# Fitting a nanobody to the helices and strands of a DUF4864 protein

How does a binder cover an oily surface without leaving the polar groups around it short of partners? That is the problem posed by this site on a DUF4864 domain-containing protein from Rhodobacterales, where hydrophobic and charged side chains mingle across helices and strands. Every structure and binding verdict here comes from computation, not experiment.

Target sequence: MRNLISARAFSLVVALALAGPAAAQQAEIAETIQRQMDAFLAEDEGAAFGFASPGIQGLFGTPENFGRMVRDGYPMVWSPGDVRFGKLAERGGLWVQNVYVSDAAGAPHLLEYTMEQIDGRWCIAGVRILEMPEAAV

Starting nanobody: QVQLQESGGGLVQPGGSLRLSCAASGSLSSIYFIGWYRQVPGKERELVATIFSNGSAIFADSARGRFTISRGNAKNTVYLQMNNLKPEDTAVYYCWSAEGWSPGSATWGQGTQVTVSS

Predicted structure:
């Protein structure tokens, strides 16, 4: 009786081990983006700034400057509604994650998040607004 | 593609002022940020000031209170007004622009020399 339970548990562990690093990587990237959006919803500019890469932190200098830029220029990131993660692709040694998000008025937006891993931690290295495809949403 | 052209550099005494200009041309609809970096020979480029499409601006600590950044009427030209200049402000000043948040997508101008000496 003990052998049947052990064999099934071992099989489940092997199946999880075969899922590969790509699935775990995509989950970590999506979680990082979601955590920054949650920080913006909580109006915690310091926490949101902490998810940005050193390059972005240097570009904006302070959490307050960064927060102002996001609030004024990216209201769908400052106060996101529904969030859906689209295609993830590697490009030029960085990872690019498409993010579909609704703003506070319910309007859909497509964002491109450039992701960088520094010392084992995922950081947001860039965000730009893409044109919505006609078939999306 | 955006192209950037700086002007207005020169030699000035400490405490003096200069006004740098950056003219943008090309695919202007993709410009989210226009700003200024500076480089002392042998050092990395460092942020001076950035102005966003919505008119908000950010400054390095070394520039805050002494420098202002503005857009021209056509929004294709950005000005850096530098007041109370110090010898440590001596550098090549580069105009730059970027799409979105990424410094790696930056387009740079050719640079203009600013020299502050007594």
């Amino acid at each position: 009786m003990r052998n049947l339970i052990s064999a099934r548990a071992f099989s489940l562990v092997v199946a999880l081990a075969l899922a590969g690093p790509a699935a775990a990587q995509q989950a970590e990237i999506a979680e990082t983006i979601q955590r920054q959006m949650d920080a913006f919803l909580a109006e915690d500019e310091g926490a949101a700034f902490g998810f940005a890469s050193p390059g972005i932190q240097g570009l904006f200098g302070t959490p307050e400057n960064f927060g102002r830029m996001v609030r004024d220029g990216y209201p769908m990131v400052w106060s996101p509604g529904d969030v859906r993660f689209g295609k993830l692709a590697e490009r030029g040694g960085l990872w690019v994650q498409n993010v579909y998000v609704s703003d506070a008025a319910g309007a859909p937006h497509l964002l491109e998040y450039t992701m960088e891993q520094i010392d084992g931690r995922w950081c947001i290295a860039g965000v730009r607004i893409l044109e919505m495809p006609e078939a999306a949403v | 593609q955006v192209q950037l052209q700086e002007s207005g550099g020169g030699l000035v005494q400490p405490g003096g002022s200069l006004r740098l200009s950056c003219a943008a041309s090309g695919s202007l609809s993709s410009i989210y940020f226009i700003g200024w970096y500076r480089q002392v020979p042998g050092k990395e480029r460092e942020l001076v000031a950035t102005i966003f499409s919505n008119g908000s601006a950010i400054f390095a600590d070394s520039a805050r209170g002494r420098f202002t950044i503005s857009r021209g009427n056509a929004k294709n030209t950005v000005y850096l007004q530098m007041n109370n200049l110090k010898p440590e402000d001596t550098a090549v000043y580069y105009c730059w622009s970027a799409e979105g948040w990424s410094p790696g997508s930056a387009t740079w101008g050719q640079g203009t020399q600013v020299t502050v000496s007594s």

Numbering is sequential along each chain. Each round alters the parent, the best design so far.

## CDR2 and CDR3

The starting nanobody cannot be placed reliably on the target, so its contacts are unknown. Is predicted binding weaker or stronger with S56Y in CDR2 plus G100L and S102R in CDR3? Weaker. The placement remains uncertain, leaving no contacts to explain why.

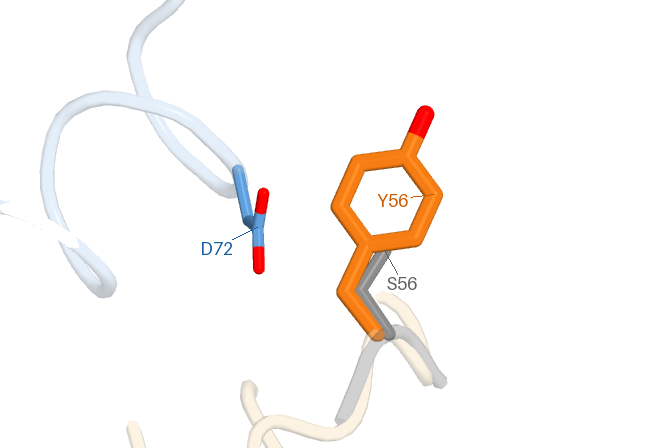
S56Y near target D72, with the old binder overlaid on the new pose; close-ups show old side chains gray, new ones orange and target residues blue. In every panel, a dashed line is a polar contact in that particular model; the text goes by what most predictions agree on, which may be fewer bonds.

What happens to binding with S102R alone? It likely stays put, again without a trustworthy pose. This hints that the previous loss involved the other changes.

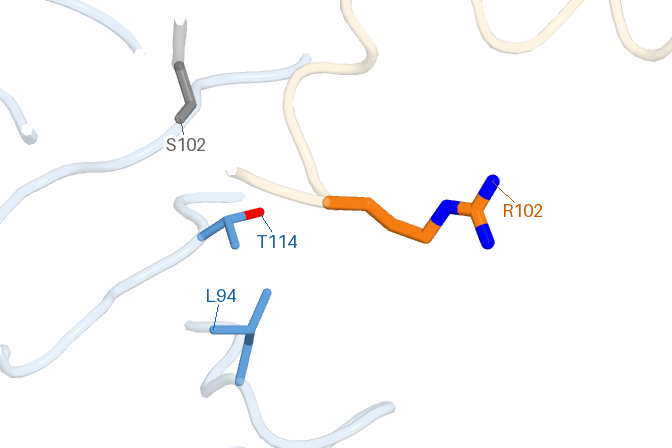
S102R near target L94 and T114, with the old binder overlaid on the new pose.

Does S102N strengthen the hold on the target? Yes, in the prediction, and this becomes the parent. A credible pose emerges, with N102 against target G126 and hydrogen-bonded to the V127 backbone. A short amide may suit this strand better than serine's hydroxyl or arginine's long, charged chain.

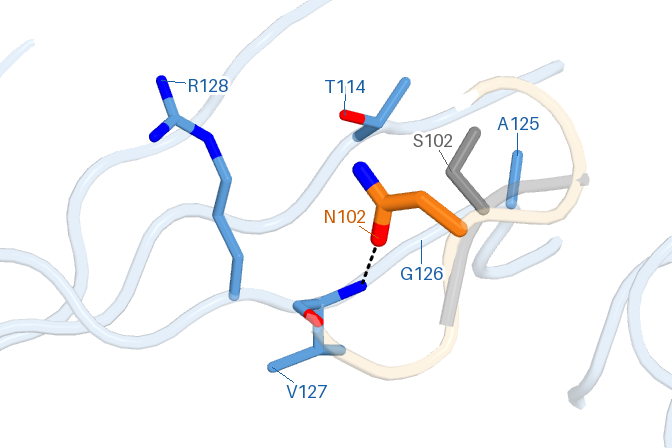
S102N with target T114 and A125 through R128.

Next door, the binder's P103 rests on target G55 and I56. Weaker or stronger with P103Y? Weaker, by prediction, and the pose becomes uncertain again, so the cause is unclear.

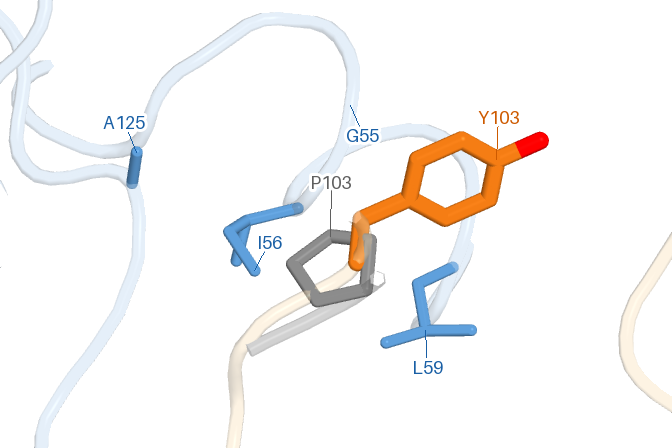
P103Y with target G55, I56, L59 and A125.

Now pair P103Y with F52L, replacing a CDR2 ring that lies against target M69 and D72. What happens to binding? It likely goes up, and both changes stay. L52 meets target G73, and Y103 covers G55 and L59. The binder's F33 gains Y74, while its W101 trades target F40 and V77 for F60 and a hydrogen bond to the V127 backbone. Perhaps the smaller leucine permits a seating that accommodates the tyrosine, though F52L is never tried alone.

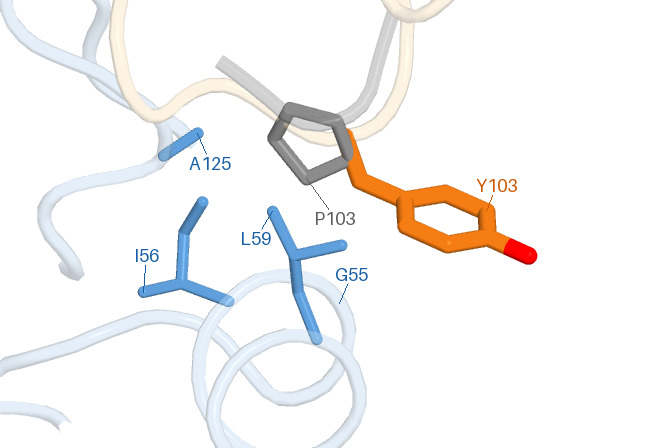
P103Y, made alongside F52L, with target G55, I56, L59 and A125.

The binder's S30 and A106 have no lasting contacts, and G100 only grazes target Y74, V127 and R128. Do S30K, G100D and A106S together strengthen binding? The model says yes, and all three carry forward. D100 settles against V127 and R128, S106 brushes L59, and K30 finds no steady partner. The binder's F33 gains F60, although W101 loses a backbone hydrogen bond with V127. An acid beside arginine is plausibly helpful, but this round cannot apportion credit.

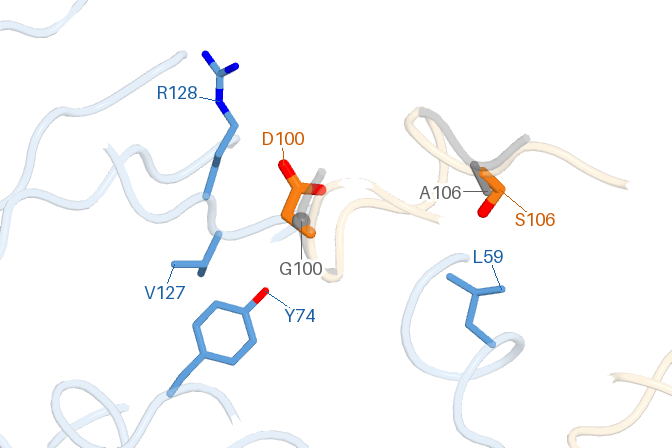
G100D and A106S with target L59, Y74, V127 and R128.

## The helical face

The binder's S56 sits against target D72. Weaker or stronger with S56P? The prediction is weaker. Proline shifts to G73, and the binder's F33 loses F60. Proline offers the acid no hydrogen-bond donor and restricts the backbone, either of which could matter.

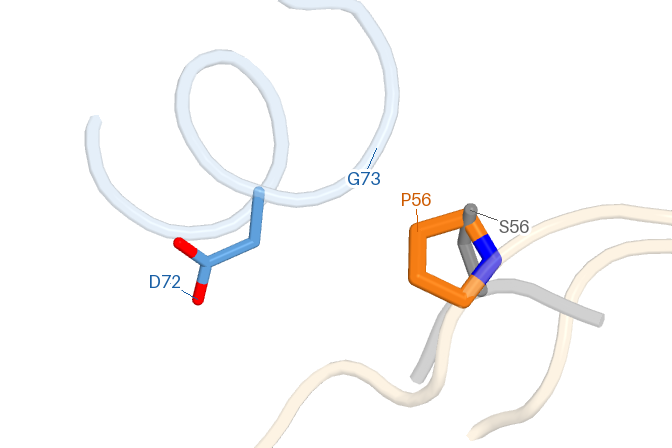
S56P near target D72 and G73, with the old binder overlaid on the new pose.

In CDR1, F33 touches target F60, M69 and Y74. What happens with F33L? Predicted binding rises sharply, giving a new parent. Leucine keeps the same partners, and the differences appear elsewhere. The binder's S56 hydrogen-bonds to D72, its D100 does so to Y74, and its I58 reaches N65. Meanwhile Y32 releases target G73 and Y74, and W101 leaves G126. A smaller hydrophobe probably lets the surrounding loops seat better.

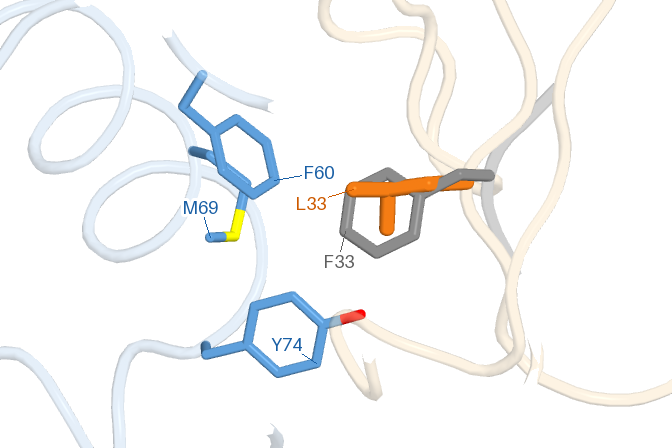
F33L with target F60, M69 and Y74.

## Where strand meets helix

The binder's D100 now lies against target Y74 and R128, hydrogen-bonding to Y74 and the I129 backbone. Does D100E strengthen the hold? No, computed binding gets much weaker. E100 touches V127 and R128 but makes neither hydrogen bond. The binder's E99 loses its salt bridge to R128 and W101 loses V70, although Y32 regains G73 and Y74. The charge is unchanged, so the extra length is the likely culprit.

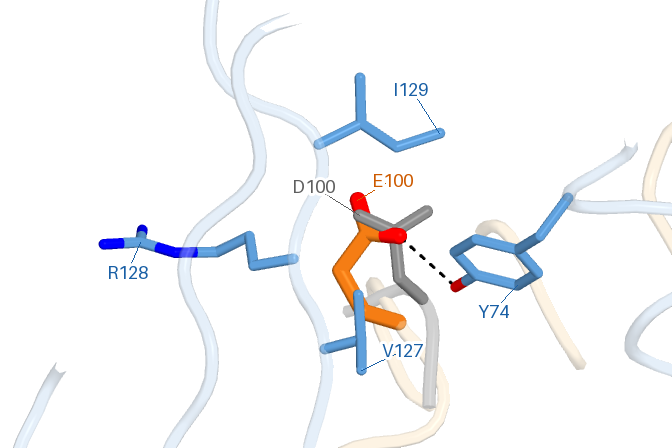
D100E with target Y74, V127, R128 and I129.

Consider E99, with that salt bridge, and Y103, which covers target G55, I56 and L59 and pairs backbones with A125. Between them, W101 nestles among target I56, F60, F66, M69, V70, Y74, I124 and V127, pairing backbones with V127. Weaker or stronger with E99A, W101Y and Y103Q? Far weaker, as modelled. A99 loses touch, and Y101 gives up V70, I124 and the V127 pairing, bonding to Y74 instead. Q103 keeps the A125 pairing and adds hydrogen bonds to target S53, E116 and the I56 backbone. These apparently cannot repay the lost packing and salt bridge, though no single change can be blamed.

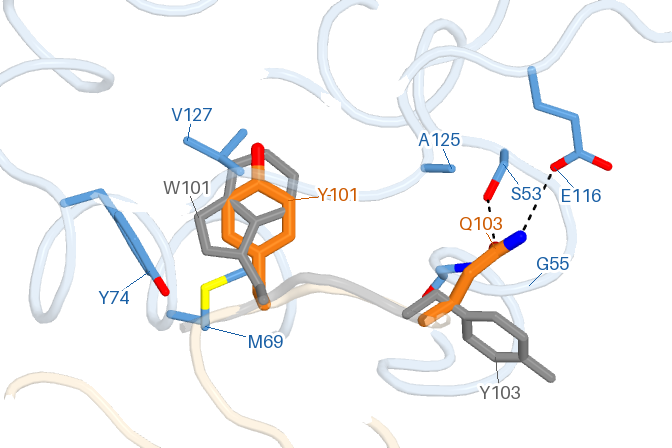
W101Y and Y103Q with target S53, G55, I56, M69, Y74, E116, A125 and V127.

The binder's I31 only skims target Y74 and I129. What happens when I31D accompanies W101F, another replacement of that nestled tryptophan? Binding likely falls steeply. D31 has no stable partner. F101 bonds to Y74 through its backbone but loses F60, V70, I124 and V127, and the binder's L33, S56 and E99 also shed interactions. A single ring may underfill the pocket, although I31D could contribute.

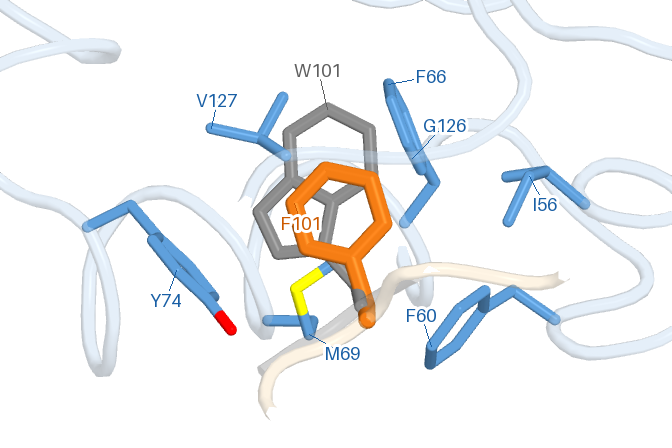
W101F with target I56, F60, F66, M69, Y74, G126 and V127.

## CDR2 and the other helix contacts

The binder's I58 leans on target N65, R68 and M69. Does I58Q strengthen binding? No, a large drop is predicted. Glutamine keeps R68 and hydrogen-bonds to D72, but leaves N65 and M69, while the binder's S56 stops packing against D72. Hydrophobic cover here seems worth more than the added hydrogen bond.

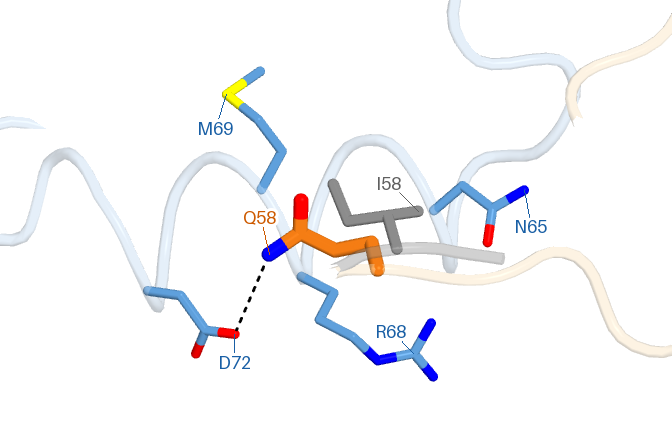
I58Q with target N65, R68, M69 and D72.

The binder's N54 hydrogen-bonds to the backbone of target D72, while L33 and Y103 cover the hydrophobic patches around F60 and L59. Weaker or stronger with L33V, N54G and Y103L? Much weaker, we expect, and no dependable pose remains. All three side chains shrink, which may remove too much support, but their effects cannot be separated.

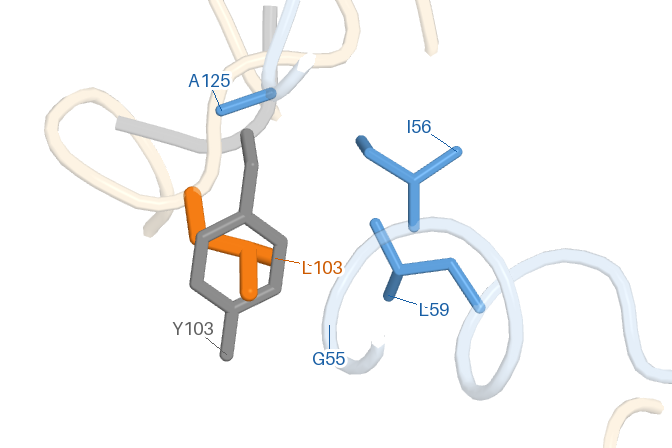
Y103L with target G55, I56, L59 and A125.

## Along the strand

In the parent, N102 hydrogen-bonds to target T114 and lies against G126 and R128. What happens with N102T? Binding likely goes far down. Threonine merely grazes I56, A125 and G126. The binder's D100 gains V127, but W101 loses its backbone pairing there and Y103 loses I56. The shorter, branched side chain probably cannot reach T114, unsettling its neighbours.

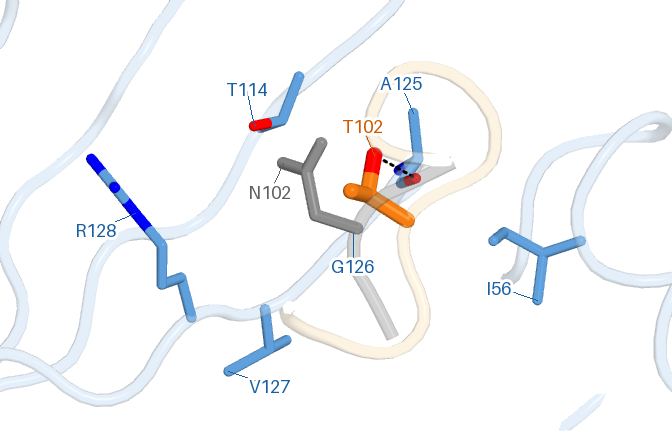
N102T with target I56, T114 and A125 through R128.

Return to D100, bonded to target Y74 and I129. Does D100S strengthen the hold? No, it is predicted to be far weaker. Serine stays against R128 but bonds to the V127 backbone instead. The binder's W101 gains G126 while losing F66, I124 and its own V127 pairing. Taken with glutamate, this suggests that the position needs both aspartate's length and its carboxylate.

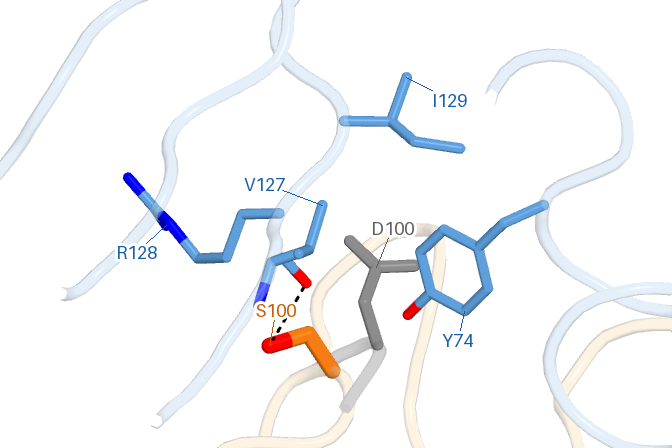
D100S with target Y74, V127, R128 and I129.

D100G, N102S and S106A restore starting residues, replacing the partners of target Y74 and T114 and a light contact with L59. Weaker or stronger? Far weaker, by computation. G100 and S102 only brush the target, and A106 drifts free. The binder's Y32 gains G73, Y74 and I129, but L33 loses F60, I58 loses N65, and S56 loses its D72 bond. The combined loss fits the idea that D100 and N102 steady the wider interface.

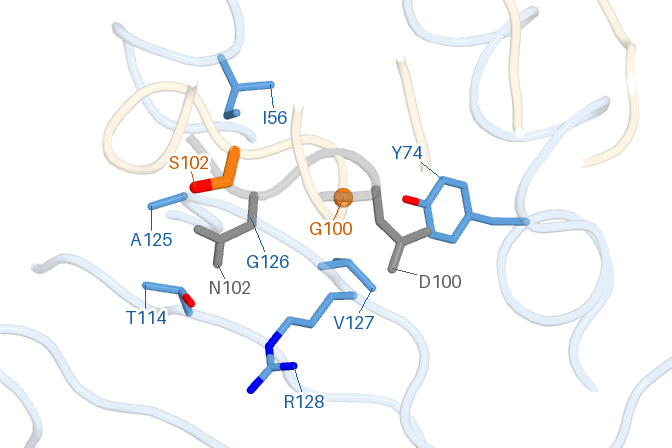
N102S and D100G with target I56, Y74, T114 and A125 through R128.

## What this target asks of a binder

The best design is the parent left by the F33L round, carrying S30K, F33L, F52L, G100D, S102N, P103Y and A106S. It has a confidently modelled interface and is predicted to bind far better than the start.

Its sequence: QVQLQESGGGLVQPGGSLRLSCAASGSLSKIYLIGWYRQVPGKERELVATILSNGSAIFADSARGRFTISRGNAKNTVYLQMNNLKPEDTAVYYCWSAEDWNYGSSTWGQGTQVTVSS

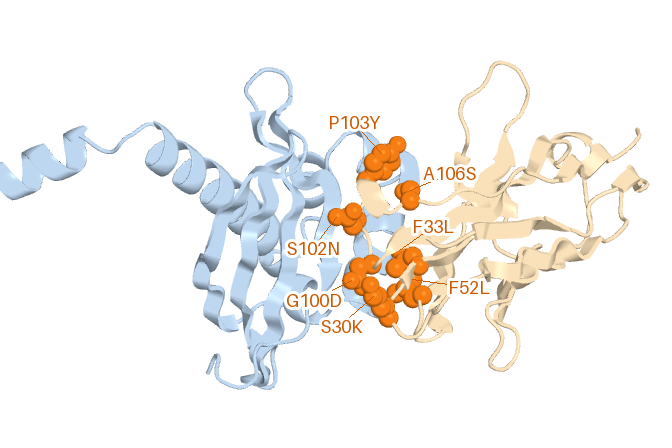
The final complex, with the target pale blue, the binder pale orange and side chains differing from the start as orange spheres.

The predictions favor a large aromatic anchor, W101, between the target's helices and strand, flanked by short polar side chains: D100 for target Y74 and I129, and N102 for T114. The binder's E99 supplies an acid for R128. Its Y103, beneficial only alongside L52, covers target L59 together with Y37, W96 and W108.

On the helical face, they favor aliphatic residues at binder positions 33, 52 and 58, with N54 and S56 hydrogen-bonding to target D72. They argue against proline at 56, altering the length at 100 or 102, and trading hydrophobic cover for extra hydrogen bonds. Shrinking W101 also looks risky, although it is only tested alongside other changes.